The site on this RidA family protein asks a binder to cover exposed nonpolar loop residues while accommodating the glutamates, lysines and free backbone groups around them. The binder is a nanobody, numbered sequentially along its chain rather than by an antibody scheme.

Target sequence: MTKKLDFPFSDATIVNNVIYVAGQVGNIPGTNELVPGGIKEETKQTMKNIEGVLLALGSSMDKVFKCTCMLSDISEWGQMSEEYIKFFKDGKRPSRSAFAGTGLALGAKVEIECWAIK

Starting nanobody: QVQLVESGGGLVQAGGSLRLSCAASGFTVRDALMAWYRQAPGKEREWVAAIVGEEGATKYADSVKGRFTISRDNAKNTVYLQMNSLKPEDTAVYYCYVDPDSEYWGQGTQVTVSA

Predicted structure:
């Protein structure tokens, strides 16, 4: 997404060779509309959006060392995790925290924040 | 190589219909988020419709709901946009979009709706 929407935060910051990717949701690129299809499709798109930010900064999913997964419904943890894990190689999964809250930006089912080495 | 080729644009009178096609290669459309965007002269590119997932879940921009239908033929690896009840404000270049591992856009197809 290249359109600036005047958000009060950056998509990522870099400090001492660490990329801190802001929480991403499963929006259709260039829009504030979430992909249809429920938690699995939202998770897939969220991870692709994170990957897009990392690639634009010269990094990759292989360099991710920590993720935080935020859900609007904890019962969807298993389905979220099934899609999430496909983005990491065996033996290279980052550490992860996951929890649910009462709501997420844009009414999303999932929001994921990842940190990576540059 | 990922490639998207749009076709089906043209000149049509208001109230008419057109069907756009996006032939895809280098990836499987069933496994991807496929979308249509459009860009009118002097305006920013805007999203129109999307289809995603094995079940083919769809979503539409409010300006086209009830008039446009996105669909796909997985055997032909092709995505369609059926545009009915066309209005002059639908005039734009329509682009097919996918992001299998990076963003890809087709060349665009012009749709012109005359009053």
């Amino acid at each position: 997404m290249t359109k600036k929407l005047d958000f009060p935060f950056s998509d990522a910051t870099i400090v001492n060779n660490v990329i801190y990717v802001a929480g991403q949701v499963g929006n259709i690129p260039g829009t504030n509309e979430l992909v249809p299809g429920g938690i699995k499709e939202e998770t897939k798109q969220t991870m692709k959006n994170i990957e897009g930010v990392l690639l634009a900064l010269g990094s990759s999913m292989d360099k991710v060392f920590k993720c935080t997964c935020m859900l609007s419904d904890i019962s969807e943890w298993g389905q979220m995790s099934e899609e999430y894990i496909k983005f990491f190689k065996d033996g290279k999964r980052p550490s992860r925290s996951a929890f649910a809250g009462t709501g997420l930006a844009l009414g999303a089912k999932v929001e994921i924040e990842c940190w990576a080495i540059k | 190589q990922v490639q998207l080729v749009e076709s089906g644009g043209g000149l049509v009178q208001a109230g008419g219909s057109l069907r756009l096609s996006c032939a895809a290669s280098g990836f499987t459309v069933r496994d991807a988020l496929m979308a249509w965007y459009r860009q009118a002269p002097g305006k920013e590119r805007e999203w129109v419709a999307a289809i995603v997932g094995e079940e083919g879940a769809t979503k539409y921009a409010d300006s086209v709901k009830g008039r446009f239908t996105i669909s796909r033929d997985n055997a032909k690896n092709t995505v369609y946009l059926q545009m009915n009840s066309l209005k002059p404000e639908d005039t734009a270049v329509y682009y097919c979009y996918v992001d299998p591992d990076s963003e890809y856009w087709g060349q665009g197809t012009q749709v012109t709706v005359s009053a």

All structures, and all gains or losses in binding, are computed rather than measured. Each mutant is made from and compared with the working design, the best so far. Residues belong to the binder unless assigned to the target.

The first mutant is Ala57Tyr+Asp99Lys+Pro100Ser. Ala57 in CDR2 rests on target Pro36, while Asp99 and Pro100 in CDR3 make backbone hydrogen bonds to target Lys48. The variant is predicted to bind far worse. No reliable complex emerges, possibly because tyrosine crowds the target loop or the new lysine repels target Lys48.

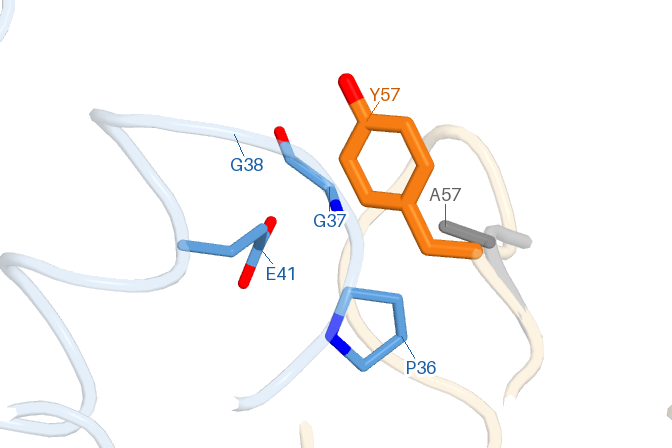
Ala57Tyr near target Pro36, Gly37 and Glu41, with the old side chain gray, the new one orange and target residues blue. Only one of the repeated predictions is pictured each time, with dashes for its possible hydrogen bonds; the text goes by what most predictions agree on, which may be fewer bonds.

Leu33Val+Ala57Lys+Glu103Asp alters the CDR1 contact with target Val35, the alanine on target Pro36, and a CDR3 glutamate grazing target Met1 and Pro29. Computed binding is sharply down. The binder's placement is uncertain, and either lost packing at 33 or added bulk at 57 could be responsible.

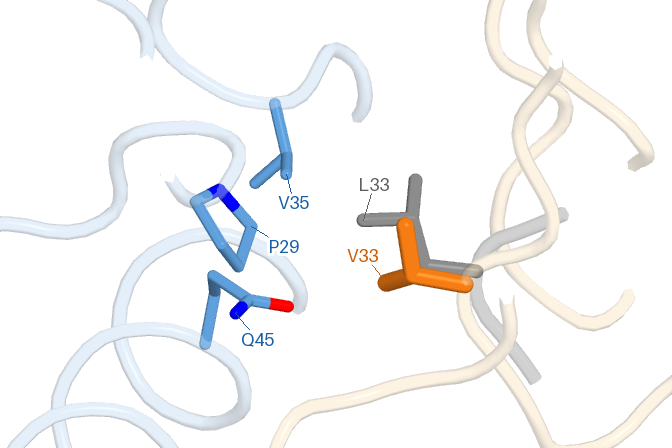
Leu33Val near target Pro29, Val35 and Gln45.

Pro100Ser alone replaces the proline whose backbone bonds to target Lys48. The prediction is no real difference in affinity. Serine only brushes that lysine, but Asp99 gains a hydrogen bond to target Gln45, which may compensate. The working design keeps proline.

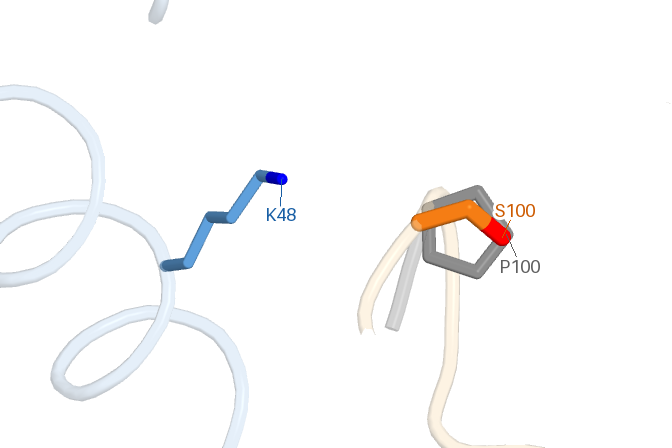
Pro100Ser beside target Lys48.

Arg30Lys+Gly56Ser+Asp99Asn changes a CDR1 and a CDR2 residue without steady target contacts, plus the aspartate bonded to target Lys48. These swaps are expected to improve binding, and all three enter the working design. Asn99 keeps the backbone bond and the others still make no steady contact, so contacts do not explain the gain, and no single swap can be credited.

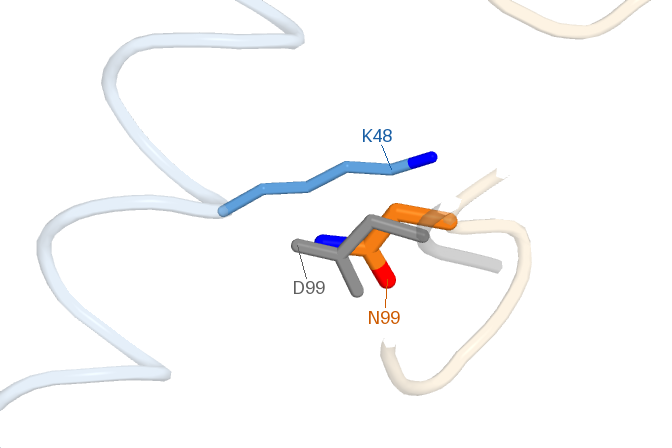
Asp99Asn beside target Lys48.

Leu33Phe puts an aromatic ring where leucine meets target Val35. The modelled variant binds about equally and is not retained. Phe33 reaches target Ile28 and Pro29 as well as Val35, and Lys59 gains packing against target Glu33, so broader contact here brings no evident benefit.

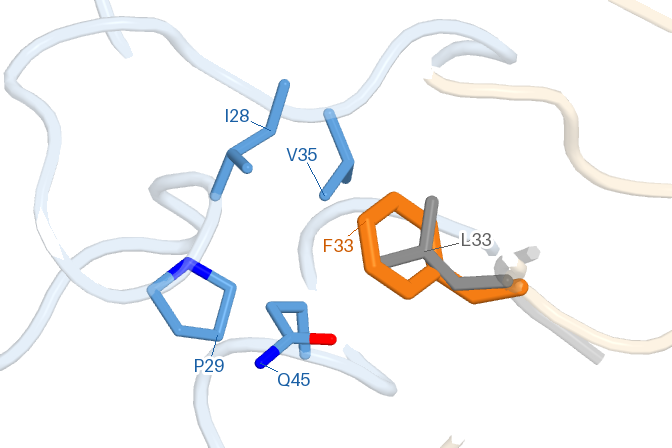
Leu33Phe among target Ile28, Pro29, Val35 and Gln45.

Ala57Phe+Thr58Asn+Asn99Gly replaces two CDR2 neighbours of target Pro36, the threonine only a marginal one, and the asparagine bonded to target Lys48. Predicted binding falls steeply, with no dependable bound arrangement. The ring may not fit at 57, and glycine may loosen CDR3.

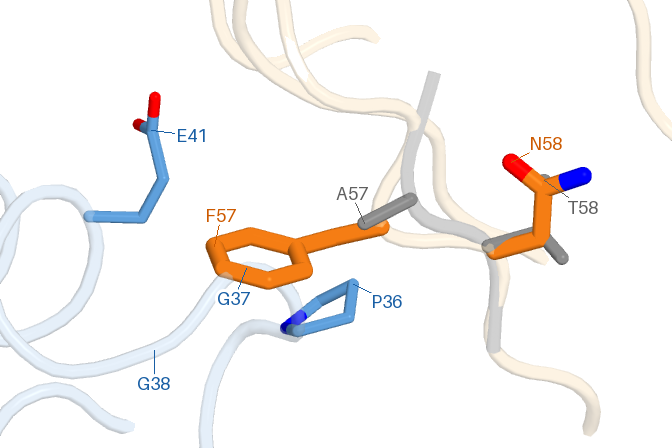
Ala57Phe+Thr58Asn near target Pro36, Gly37 and Glu41.

Val52Pro+Gly53Arg+Ala57Thr lies wholly in CDR2, where Val52 contacts target Pro36 and Glu41, Gly53 skims that glutamate, and Ala57 meets the proline. The calculation points to a large loss of affinity. The new contacts are unresolved, but introducing proline and removing glycine could plausibly reshape the loop.

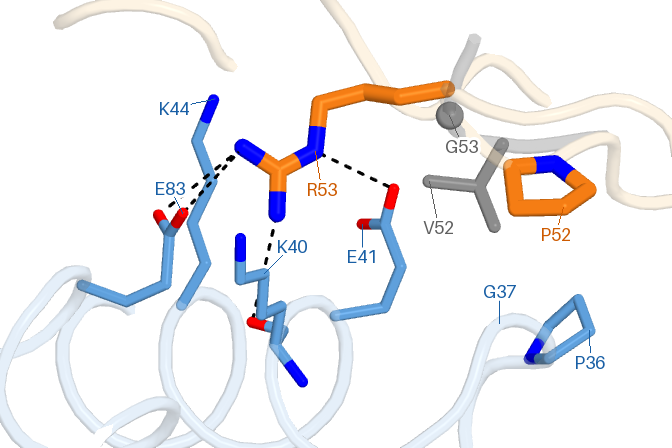
Val52Pro+Gly53Arg near target Pro36, Lys40, Glu41 and Lys44.

Lys59Gly+Tyr97Thr+Glu103Gln replaces a CDR2 lysine that forms a salt bridge with target Glu33, hydrogen bonds to the target Leu34 backbone and lies against target Pro36. In CDR3, Tyr97 covers target Pro29, which Glu103 grazes. The swaps are expected to weaken binding greatly. No convincing complex forms, consistent with stripping polar and nonpolar contacts at once.

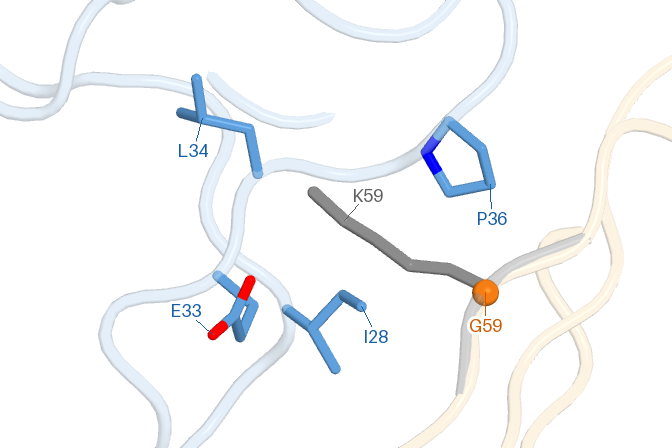
Lys59Gly near target Ile28, Glu33, Leu34 and Pro36.

Ala57Val+Tyr97Gln+Glu103Lys changes the alanine on target Pro36 and both CDR3 residues near target Pro29. This variant is predicted to bind far worse and has no settled orientation. Branched valine may crowd position 57, while glutamine lacks the flat ring that suits a proline partner.

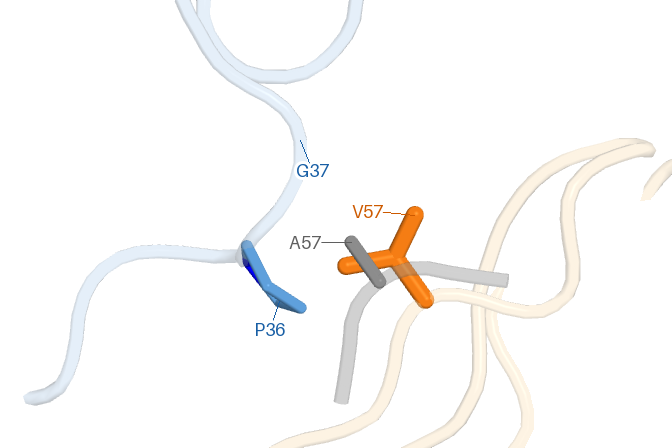
Ala57Val beside target Pro36 and Gly37.

Leu33Asp+Asn99Lys+Glu103Ile affects the packing against target Val35, the bond to target Lys48 and a glancing contact with target Pro29, respectively. Modelled binding is far below that of the working design. The interface is undefined, but a carboxylate against valine and a lysine facing lysine are both likely to be costly.

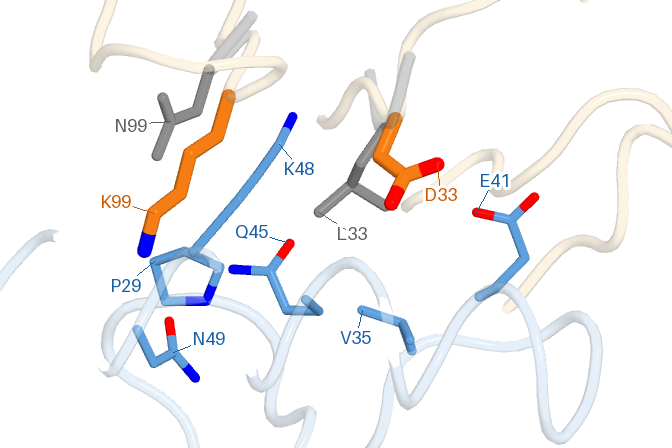
Leu33Asp+Asn99Lys near target Val35, Gln45 and Lys48.

Lys59Arg preserves the charge of the residue that engages target Glu33, Leu34 and Pro36. The computed result is a loss of affinity. Arginine keeps the backbone hydrogen bond and the proline contact but loses the salt bridge, suggesting that this pairing depends on lysine's geometry as well as its charge.

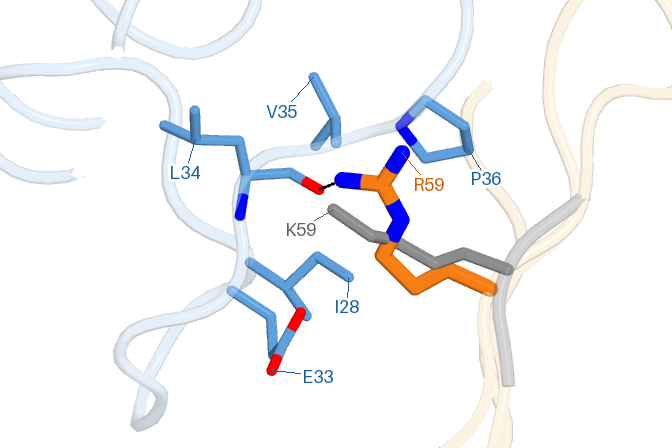
Lys59Arg near target Glu33, Leu34 and Pro36.

Gly53Val+Ala57Met+Glu103Trp enlarges the alanine on target Pro36 and two residues in light contact with target Glu41 and Pro29. The combination is expected to weaken binding severely. The binder cannot be placed reliably, perhaps because CDR2 has little room for the extra volume.

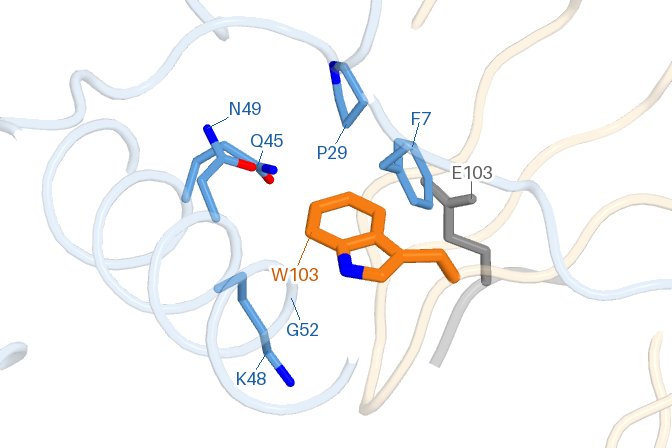
Glu103Trp near target Phe7, Pro29, Gln45 and Lys48.

Asp31Ile replaces a CDR1 aspartate that only brushes target Lys44 in the working design. The variant is predicted to bind worse. Isoleucine touches the lysine just as lightly, so contacts offer no explanation, although a longer-range charge attraction may be lost.

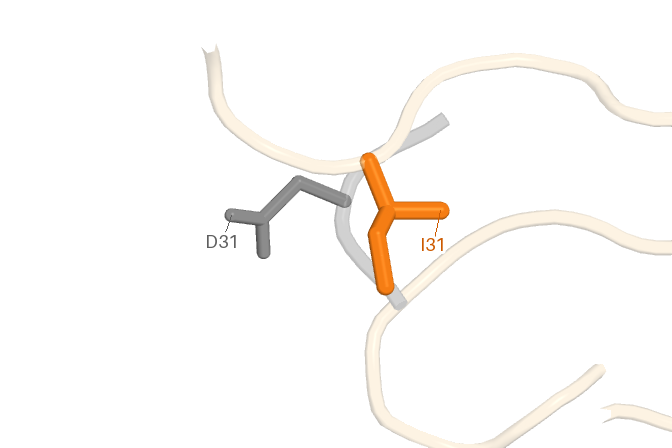
Asp31Ile, with no target residue close enough to be drawn.

Leu33Phe+Thr58Asn+Tyr97Trp changes the residues against target Val35 and Pro29, along with the threonine at the edge of target Pro36. Computed binding drops a long way, and no trustworthy complex results. Since Phe33 is tolerated alone, the cause probably involves the other swaps, perhaps through two enlarged side chains competing for space at target Pro29.

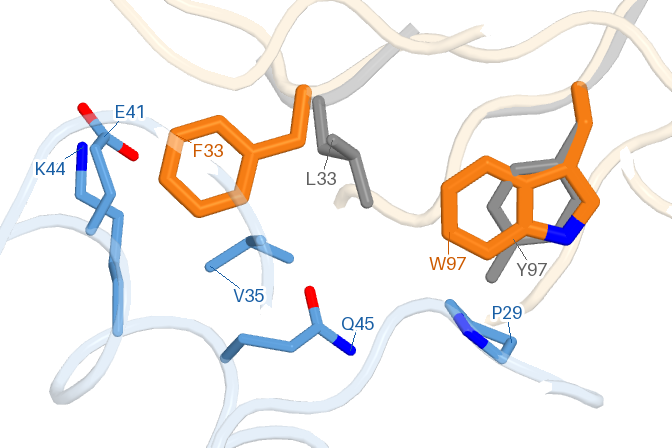
Leu33Phe+Tyr97Trp near target Pro29, Val35 and Gln45.

Gly53Ile+Ala57Leu+Tyr97Leu places aliphatic side chains at positions facing target Glu41, Pro36 and Pro29, respectively. The prediction is a large loss of affinity. No clear binding mode remains, which suggests that hydrophobicity cannot substitute for shape here.

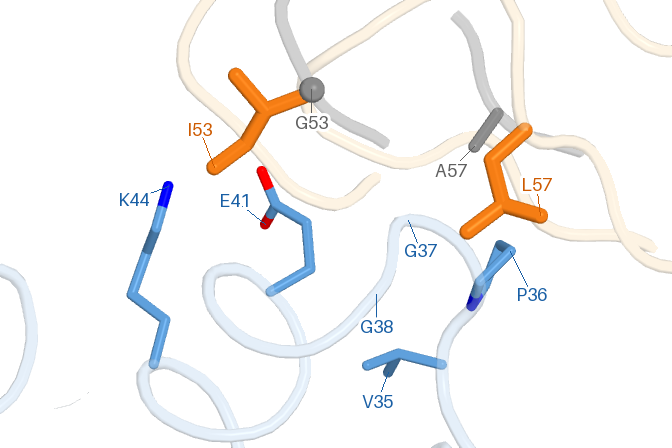
Gly53Ile+Ala57Leu near target Pro36, Gly37 and Glu41.

Val52Ala trims the CDR2 side chain lying against target Pro36 and Glu41. The swap is expected to improve binding and joins the working design. Ala52 retains only the glutamate contact, so the gain may reflect an easier fit of the loop against the target.

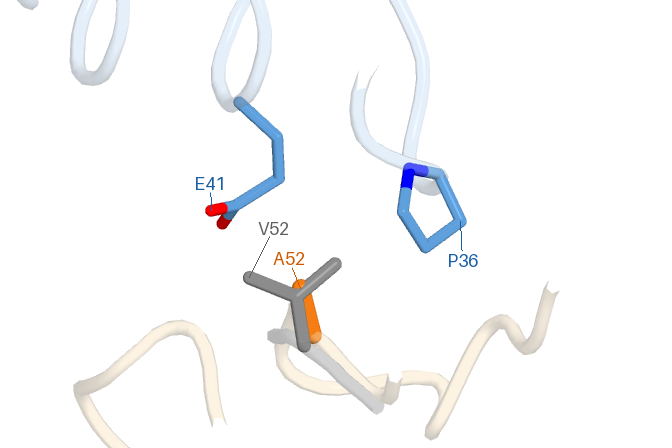
Val52Ala beside target Pro36 and Glu41.

Leu33Phe+Ala50Asp+Pro100Tyr changes the leucine on target Val35, a CDR2 alanine grazing target Ile28 and Pro36, and a proline now only lightly touching target Lys48. The modelled variant binds far worse, with no credible placement. Burying aspartate beside nonpolar residues is a plausible cause, though Tyr100 may contribute.

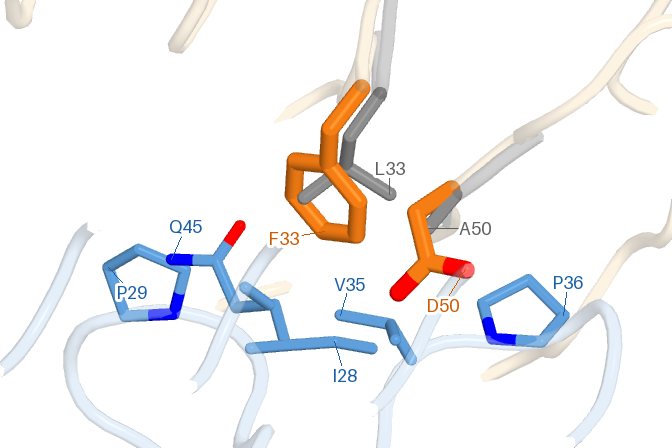
Leu33Phe+Ala50Asp near target Ile28, Val35 and Pro36.

Met34Ala shortens a CDR1 residue that has no persistent contact with the target. Predicted binding is up, and the swap is kept. Ala34 makes no steady contact either, but Ala52 now also meets target Pro36. This position usually points into the nanobody core, so the effect may be an indirect adjustment of the loops.

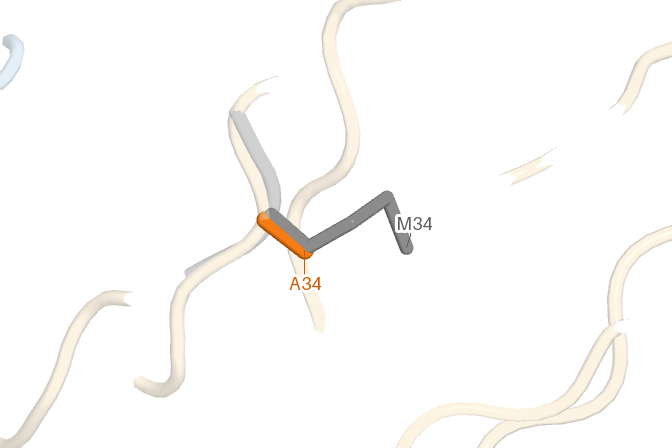
Met34Ala, with no target residue within drawing range.

The best design overall carries Arg30Lys+Met34Ala+Val52Ala+Gly56Ser+Asp99Asn. It is predicted to bind far better than the starting nanobody, and its interface is modelled with confidence.

Final nanobody: QVQLVESGGGLVQAGGSLRLSCAASGFTVKDALAAWYRQAPGKEREWVAAIAGEESATKYADSVKGRFTISRDNAKNTVYLQMNSLKPEDTAVYYCYVNPDSEYWGQGTQVTVSA

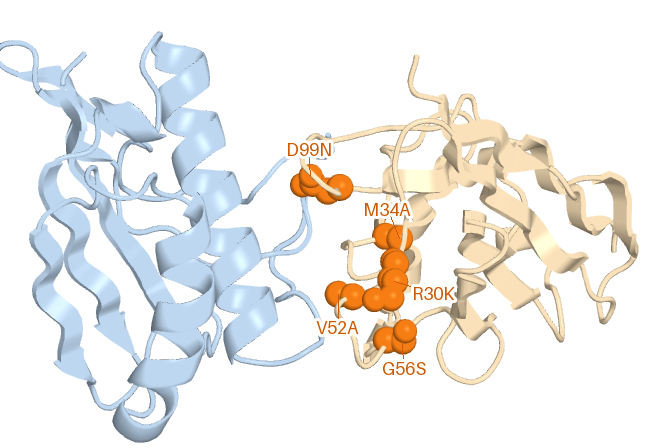
The final complex, with the target pale blue, the binder pale orange and side chains that differ from the start as orange spheres.

The predictions favor a close-fitting, largely nonpolar surface against the target loop from Ile28 to Pro36. Leu33 covers target Val35, with phenylalanine an equal alternative, and Tyr97 covers target Pro29. In the framework, where no swaps are tested, Trp47 lies against target Ile28, Thr31 and Glu33, and Tyr37 hydrogen bonds to the target Pro29 backbone. Small side chains suit target Pro36, which is met by alanines at 50, 52 and 57. Among the polar positions, lysine is favored over arginine at 59, where it pairs with target Glu33, and aspartate over isoleucine at 31. Asn99 and Pro100 hold target Lys48 through backbone bonds, although serine is tolerated at 100.

The predictions argue against bulk at 53 and 57, negative charge at 33 and 50, lysine at 99, and replacing Tyr97. These warnings are tentative because each comes from combined swaps. The most consistent concerns Ala57, since every mutant that enlarges it is predicted to bind far worse.